The target is a histidine kinase/HSP90-like ATPase domain-containing protein from Streptomyces minutiscleroticus.

Target sequence: MTTTSKARTSSGNSPLEIAFTAPLLSYVRARVGAWTARAGLPAQRREEFVLAVDEVASNAVRHGGGHGLLRLYERHGALYCRMSDEGPGFPGRVIAPAATAESGRGLWMVQRLTDHLDITAGATGTVVTLAVALPTR

Starting minibinder sequence: MTEEEILELVERNHARGEPAYIVLEGKVAVAVFYFGYRDDGDRQRATLDVYVPDDPEAIYSRSSDLSLEELERYIRIYERLLDELDEEAAQ

Modelled complex:
């Protein structure tokens, strides 16, 4: 890896990973903001992306007092956030976003603030992936 | 609503012993920001609840532990989002 010594990779992978519970939500917001700023996301889009990530992270911890694992990575000119509930042997808690209880409305804000939203349930629990395109260059 | 306007509201309500609320009311969703007074700079602690207008116990979304700077940004974003939702519903 020939990145500068100031690169903010955290776990031996180039993406940023944060394991968190409710007391760390403000830390998560700050880290996502700083990471997306370094990646070149303009201020308005960054504020919106942080709100979208906050919504998904808050739902993970609020529903069932759960734990979350957040991973930020860049791919093909876009920034991605993948939120998963992980534990030993695959399933952390299956965390239903608040919206899925009634009509899907709880994720409408995430959909409007991002360019991509995917929710996948599988052997490792629920995974929410959201993304925003970087401006060219 | 600016950070200065939010602080002014919080200080006014604090002097009266009352909680401070900001309500953004849309036809499809309502966002309520509840916050208390802080006197150490930007460490305003706030919560945001988003719910259906006719069923405030059915909370769609809750964000907590928001700083004053974050609150100001969220209010601005939600002002736009609720307007967009209302426009779509009125098609």
């Amino acid at each position: 890896m020939t990145t500068t010594s100031k690169a903010r990779t955290s776990s031996g992978n180039s993406p940023l990973e944060i394991a968190f519970t409710a007391p760390l939500l403000s830390y998560v917001r700050a880290r996502v903001g700083a990471w997306t700023a370094r990646a070149g996301l303009p201020a308005q889009r960054r504020e919106e992306f942080v709100l979208a990530v906050d919504e998904v992270a808050s739902n993970a911890v609020r529903h069932g007092g759960g734990h979350g694992l957040l991973r930020l990575y860049e791919r093909h000119g876009a920034l991605y956030c993948r939120m998963s509930d992980e534990g030993p042997g695959f399933p952390g808690r299956v965390i239903a976003p608040a919206a899925t209880a009634e009509s899907g409305r709880g994720l409408w804000m995430v959909q409007r603030l991002t360019d991509h939203l995917d929710i996948t349930a599988g052997a490792t629990g629920t995974v929410v992936t959201l993304a925003v395109a970087l401006p060219t260059r | 609503m600016t950070e200065e306007e939010i602080l002014e509201l919080v200080e006014r309500n604090h002097a009266r012993g009352e909680p401070a609320y900001i309500v953004l009311e849309g036809k499809v969703a309502v966002a309520v920001f509840y916050f208390g007074y802080r006197d150490d700079g930007d460490r305003q602690r706030a919560t945001l609840d988003v719910y259906v207008p006719d069923d405030p116990e059915a909370i769609y979304s809750r964000s907590s532990d928001l700083s004053l700077e974050e609150l100001e940004r969220y209010i601005r974003i939600y002002e736009r989002l609720l307007d967009e939702l209302d426009e779509e519903a009125a098609q």

All structures and changes in binding described here are computed predictions, not laboratory measurements.

The Tyr60→Phe, Asp65→Val, Ile77→Asp variant probably binds far less strongly than the starting binder, which remains the baseline. It cannot be placed reliably on the target, so only the old contacts offer clues. Ile77, on the binder's second helix, rests against target Glu47, Glu48, Leu51 and Leu113. Aspartate would put a negative charge among acidic and hydrophobic side chains, a plausible cause, although the other mutations, both on the fourth strand, may contribute.

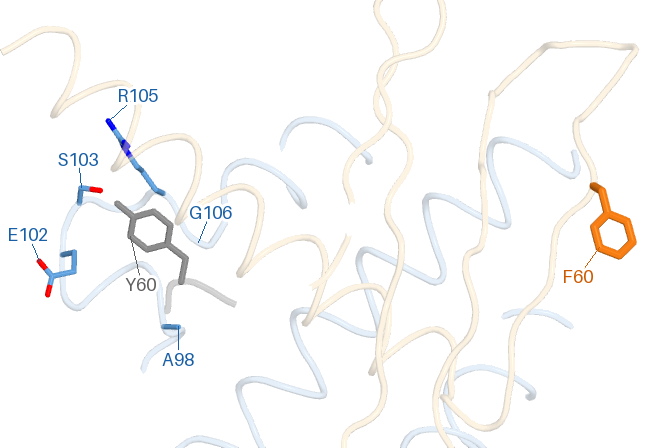
Tyr60→Phe, overlaid on the baseline pose near target Glu102, Ser103 and Arg105, with the old side chain gray, the new one orange and target residues blue. The close-ups each come from a single predicted structure, whose polar contacts are dashed; some don't hold up in repeat predictions, and the text doesn't count them.

Here's what Asp65→Thr and Leu81→Lys do to this binder: they lower its predicted affinity. Thr65 keeps the backbone hydrogen bond to target Arg29 and adds further hydrogen bonding there. On the second helix, Leu81 lies against target Met109, Arg112 and Leu113; lysine gives up Arg112 and forms a salt bridge with target Glu48. That charge pair may be a poor trade for leucine's hydrophobic fit.

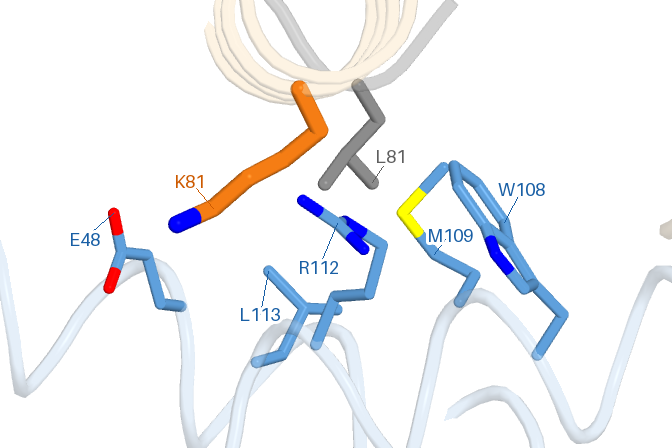
Leu81→Lys among target Glu48, Met109, Arg112 and Leu113.

If Leu66→Pro and Arg73→Met are made, binding to the target is likely to be poorer. The contacts say little about why: binder position 66 stays at the fringe of target Arg29, and Met73 leans on target Glu47 as the arginine does. Proline may strain the fourth strand, and methionine removes a positive charge beside an acidic residue.

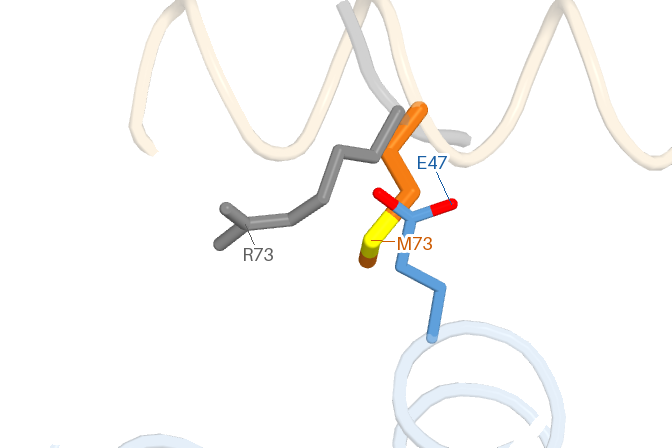
Arg73→Met beside target Glu47.

Leu66→Ile, Leu81→Met and Leu85→Ser on the binder: predicted binding sharply down against the baseline. Ile66 remains peripheral, and Met81 keeps leucine's partners while adding target Trp108. The visible loss is farther along the second helix, where Leu85 covers target Trp108 and Arg112 but serine only grazes Arg112. A small polar side chain probably leaves the tryptophan ring poorly covered.

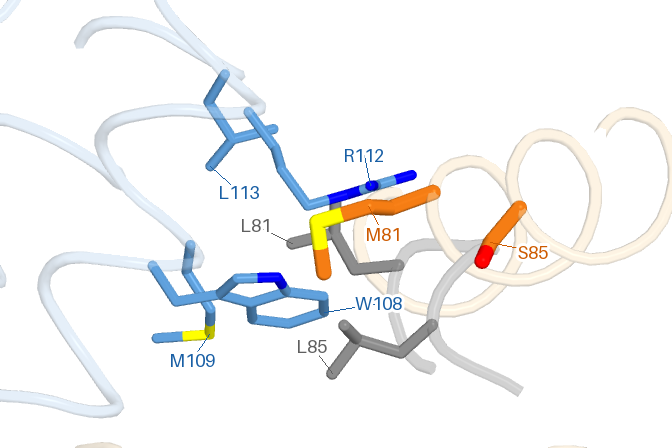
Leu81→Met and Leu85→Ser with target Trp108, Met109, Arg112 and Leu113.

If Ala29→Gly, Ile59→Ser and Glu88→Asp are engineered into this binder, the target is expected to find it a looser partner. Binder positions 29 and 59 have little contact with the target before or after, and Asp88 preserves the salt bridge to target Arg112. The contacts leave the drop unexplained, though glycine could destabilize the second strand.

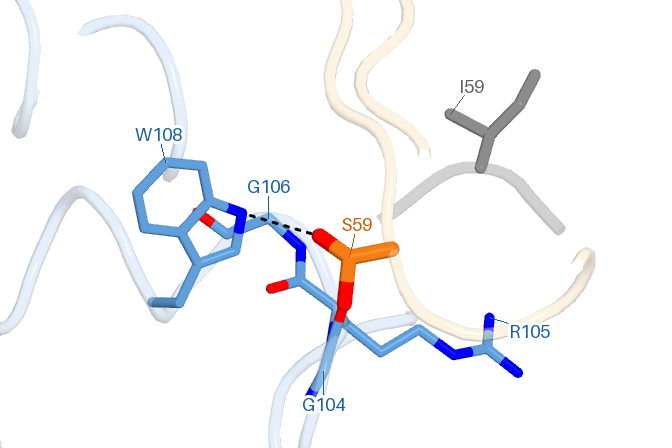
Ile59→Ser near target Arg105 and Trp108, with the old binder overlaid on the new pose.

The Tyr60→Arg, Leu85→Lys variant probably binds much less strongly, and no dependable model of its complex emerges. In the baseline, Tyr60 lies near target Arg62 and Arg105, and Leu85 sits against target Trp108 and Arg112. Both mutations would bring positive charge toward arginines, so repulsion is a reasonable suspect.

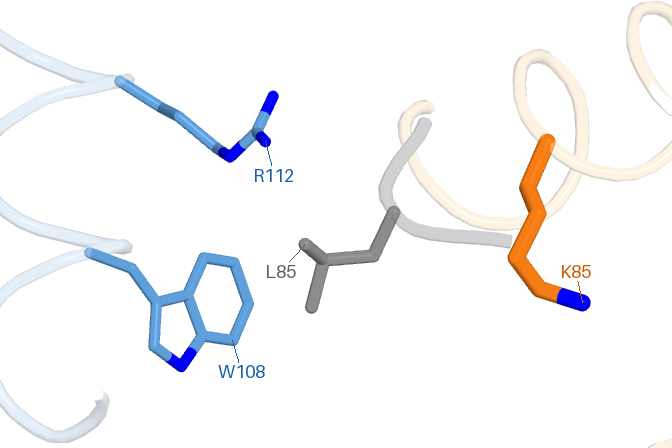
Leu85→Lys, overlaid on the baseline pose beside target Trp108 and Arg112.

Here's what Tyr60→Glu and Leu66→Tyr do: they raise predicted affinity, and this design becomes the baseline. Both original fourth-strand residues only skim the target. Tyr66 now lies against target Arg29 and hydrogen-bonds to target Asp54, which leucine's side chain cannot do. Glu60 meets target Gly106 and Glu55, despite sharing the latter's charge. The binder's Arg62 gains salt bridges to target Asp54 and Glu55, perhaps offsetting that repulsion and the hydrogen bonds lost by binder Ser61 and Ser64. Either mutation, or both, could account for the gain.

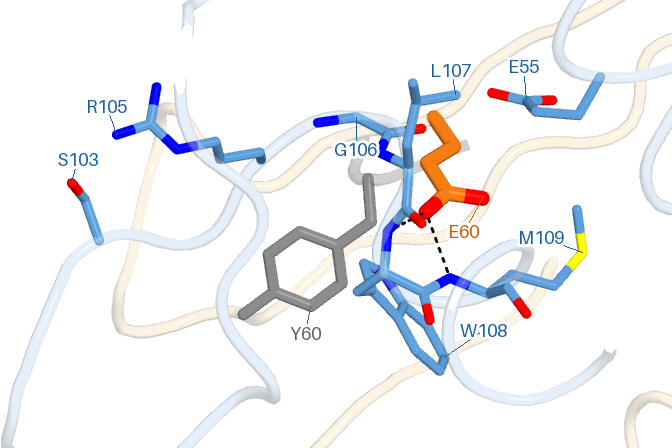
Tyr60→Glu with target Glu55, Gly106, Leu107 and Trp108.

If Val52→Leu and Ile77→Val are made, binding is likely to be poorer than in the new baseline. Neither residue at binder position 52 holds a lasting contact here. Val77 keeps target Glu47, Glu48 and Leu51 and picks up Leu113, while binder Leu81 loses Leu113. The shorter side chain may fill this patch less snugly, though the contacts alone do not show it.

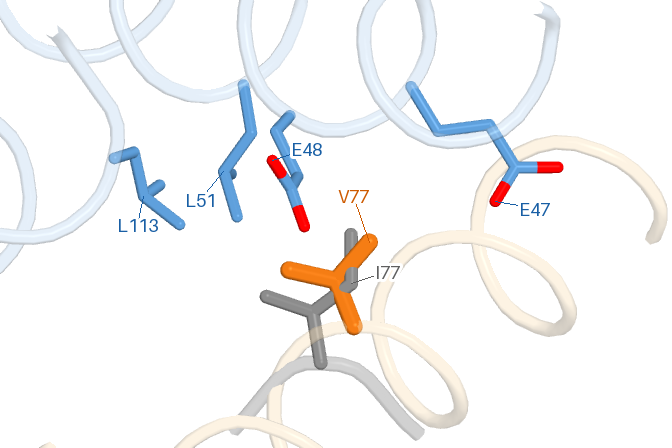
Ile77→Val among target Glu47, Glu48, Leu51 and Leu113.

Arg12→Glu, Tyr34→Lys and Ser63→Phe on the binder: predicted binding far below the baseline, with no trustworthy placement on the target. Arg12 on the first helix and Tyr34 on the second strand make no stable target contact, and Ser63 only brushes target Leu25. A disturbed binder fold or excess bulk on the fourth strand could be responsible.

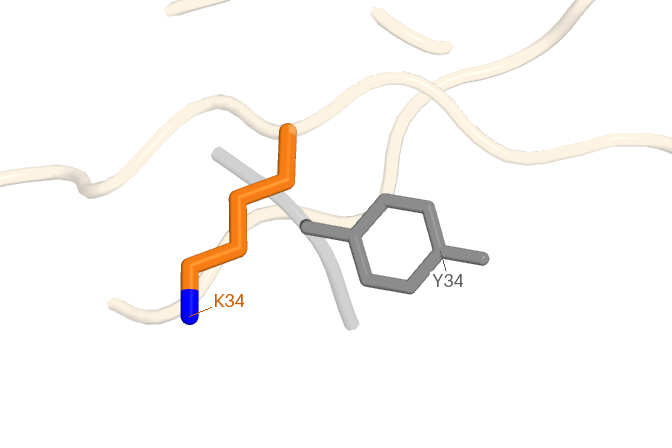
Tyr34→Lys, overlaid on the baseline pose, with no target residue near enough to draw.

If Tyr21→Thr, Val52→Leu and Pro53→Arg are engineered in, the target is predicted to find the binder a tighter partner. All are carried into the baseline. Leu52, on the third strand, now reaches target Trp108, a good hydrophobic match, while Thr21 and Arg53 form no persistent contacts. The same leucine lacks this contact when paired with Val77, so its surroundings seem to matter; removing the adjacent proline may help it settle.

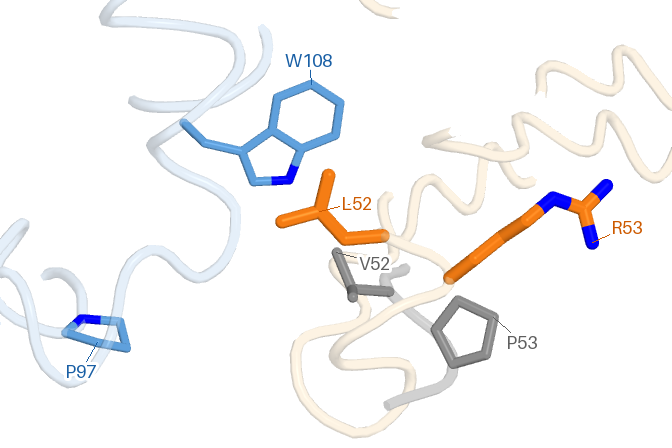
Val52→Leu and Pro53→Arg with target Pro97 and Trp108.

The Ser63→Phe, Ile77→Val variant probably binds far less strongly. Where Ser63 lightly touches target Leu25, Phe63 presses on target Leu51, which Val77 also contacts. Binder Glu57 and Ile59 gain contact with target Arg105, but Glu60 loses target Gly106, and the binder's Arg62 no longer lies against target Asp54. The large ring may be shifting the fourth strand.

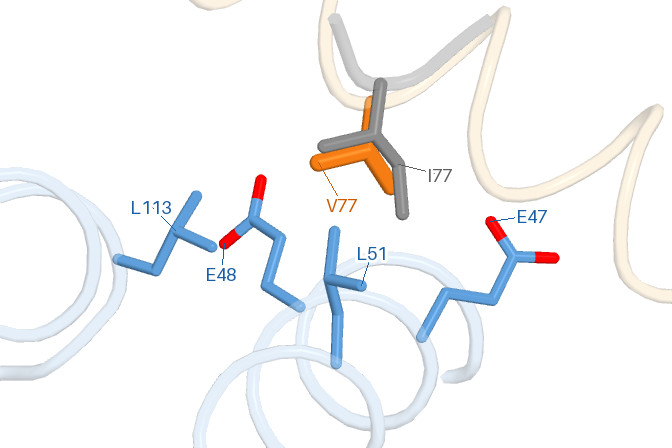
Ile77→Val facing target Glu47, Glu48, Leu51 and Leu113.

Here's what Ser63→Phe and Tyr74→Leu do to this binder: they lower its modelled affinity. Phe63 makes only glancing contact this time. On the second helix, Tyr74 touches target Leu51 and Asp54 and hydrogen-bonds to the latter, whereas leucine keeps only Leu51. Losing that bond plausibly hurts, as may the separation of binder Leu52 from target Trp108.

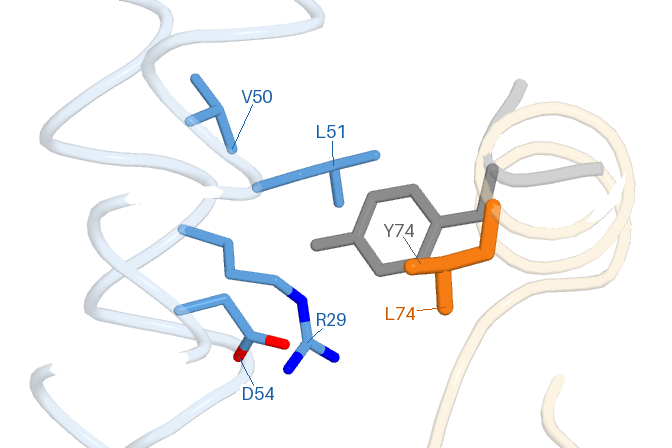
Tyr74→Leu with target Arg29, Val50, Leu51 and Asp54.

If Arg43→Tyr and Glu88→Ala are made, binding is likely to be weaker. The binder's loop residue Arg43 hydrogen-bonds to target Ser26 while sitting near the like-charged target Arg29; tyrosine does neither. Ala88 cannot keep the salt bridge to target Arg112, and binder Glu84 loses its own bridge to that arginine. These polar losses seem to outweigh any relief from repulsion.

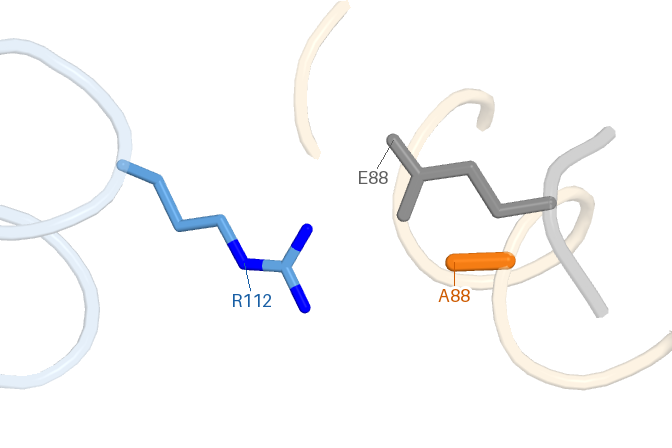
Glu88→Ala beside target Arg112.

Ala58→Thr and Leu71→Ile on the binder: predicted binding up, and both mutations join the baseline. Ala58, in a loop, touches target Arg105; threonine keeps that contact and adds packing and a backbone hydrogen bond with target Trp108. Nearby, binder Asp54 gains a salt bridge to Arg105, and Glu60 reaches target Leu107 and hydrogen-bonds to the Trp108 backbone, although Leu81 loses target Met109. Binder position 71 stays out of the interface, so a better-seated loop is the likelier explanation, but neither mutation is tested alone.

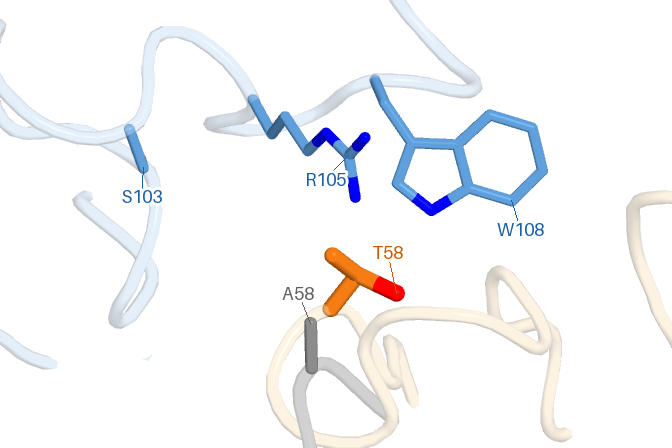
Ala58→Thr with target Ser103, Arg105 and Trp108.

If Ser63→Phe and Ile77→Val are engineered into this updated baseline, the target is expected to find it a looser partner. Phe63 hardly engages target Leu25, Val77 again adds target Leu113, and binder Leu52 and Thr58 both lose target Arg105. Each mutation has now appeared in several designs predicted to bind less well, which counts against both, though neither appears by itself.

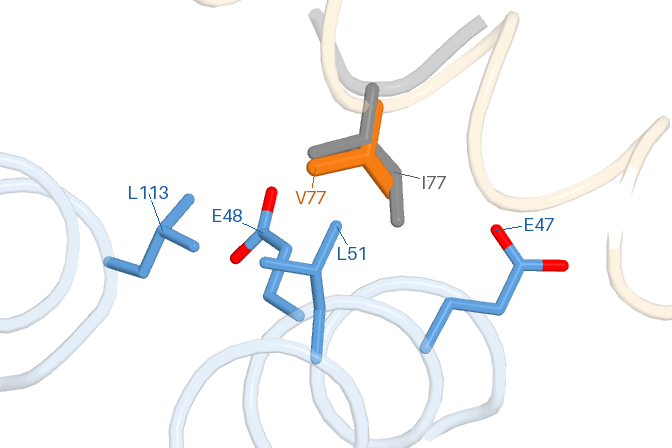
Ile77→Val next to target Glu47, Glu48, Leu51 and Leu113.

The Glu60→Ala, Arg80→His, Leu81→Phe variant probably binds much less strongly, and its position on the target is too uncertain to read new contacts. Alanine would remove Glu60's hydrogen bond to the target Trp108 backbone, and histidine would likely forfeit Arg80's salt bridge to target Glu48. Phenylalanine might also crowd Leu81's place beside target Trp108 and Arg112.

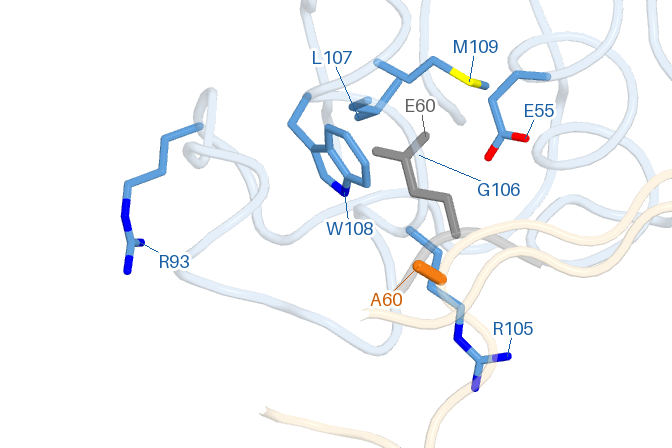
Glu60→Ala, overlaid on the baseline pose near target Glu55, Leu107 and Trp108.

Here's what Leu52→Phe, Tyr78→Phe and Leu81→Tyr do: they greatly lower predicted affinity. Phe52 retains target Arg105 and Trp108, and Phe78 retains target Leu51 and Met109. Tyr81 leaves Trp108 and hydrogen-bonds to target Glu48 and the Arg112 backbone, while binder Thr58 loses its Arg105 contact and its backbone bond to Trp108. The larger rings at 52 and 81 may unsettle the fit around the tryptophan more than the new bonds can repay.

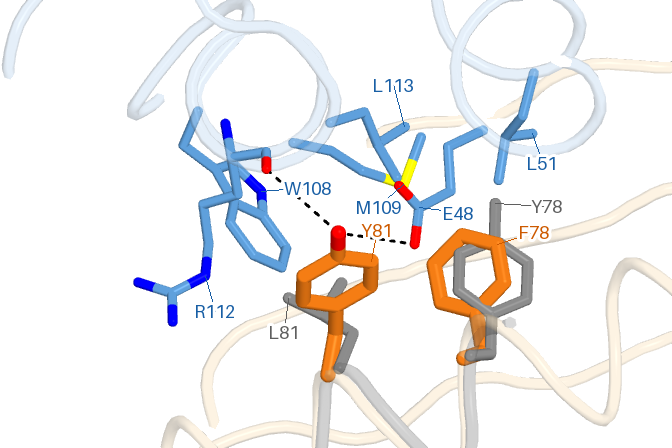
Leu81→Tyr and Tyr78→Phe with target Glu48, Leu51, Trp108, Met109 and Arg112.

If Ile22→Val and Arg73→Ala are made, binding is likely to be poorer. Position 22, on the binder's first strand, has no regular target partner. Ala73 still touches target Glu47 but cannot form arginine's salt bridge to it. Together with the earlier Met73 design, this suggests that positive charge matters here beyond simple contact.

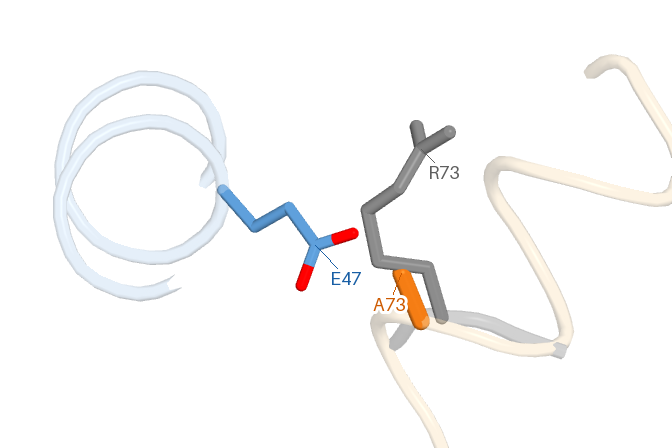
Arg73→Ala beside target Glu47.

Tyr51→Met, Ser64→Glu and Arg80→Lys on the binder: predicted binding steeply down against the baseline. Position 51 stays at the edge of target Trp108. Glu64 exchanges serine's hydrogen bond to target Arg29 for contact with the hydrophobic target Leu25, a poor match for a carboxylate. Lys80 keeps the salt bridge to target Glu48 but loses target Gln44, and binder Leu52 and Asp54 lose their hold on target Arg105. These losses may add up.

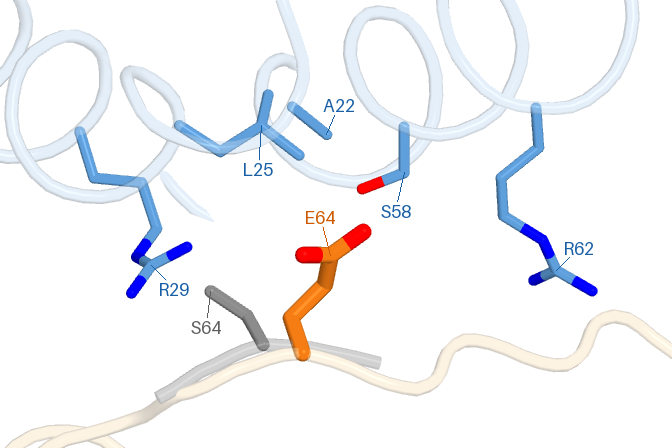
Ser64→Glu with target Leu25, Arg29, Ser58 and Arg62.

The best design overall carries Tyr21→Thr, Val52→Leu, Pro53→Arg, Ala58→Thr, Tyr60→Glu, Leu66→Tyr and Leu71→Ile. It is predicted to bind far better than the starting binder, and its interface is modelled with confidence.

Final sequence: MTEEEILELVERNHARGEPATIVLEGKVAVAVFYFGYRDDGDRQRATLDVYLRDDPETIESRSSDYSLEEIERYIRIYERLLDELDEEAAQ

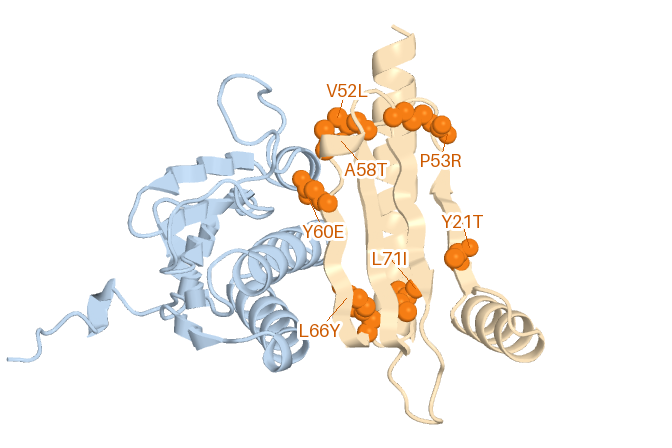
The whole final complex, with the target pale blue, the binder pale orange and side chains that differ from the start as orange spheres.

Against this target, the predictions favor a binder helix with a hydrophobic face bordered by complementary charges. Binder Tyr74, Ile77 and Tyr78 cover target Leu51, with Tyr74 also hydrogen-bonding to target Asp54, while Leu81 and Leu85 cover target Trp108 and Arg112. Arginines at binder positions 73, 76 and 80 pair with target Glu47 and Glu48, and glutamates at 84 and 88 pair with target Arg112.

The predicted gains come with added contacts from the binder's strands and loops. Around target Arg105 and Trp108, the favored arrangement has hydrophobic Val50 and Leu52, acidic Asp54 and Asp55, and hydrogen-bonding Thr58 and Glu60. Binder Tyr66 spans target Arg29 and Asp54, while binder Ser64, Asp65 and Glu70 also engage Arg29, and the binder's Arg62 pairs with target Glu55.

The predictions disfavor charged or small polar residues at binder positions 77, 81 and 85, valine at 77, aromatic rings at 63 and 81, and loss of charge at 73 or 88. Because every design combines mutations, each of these single-position preferences is an inference.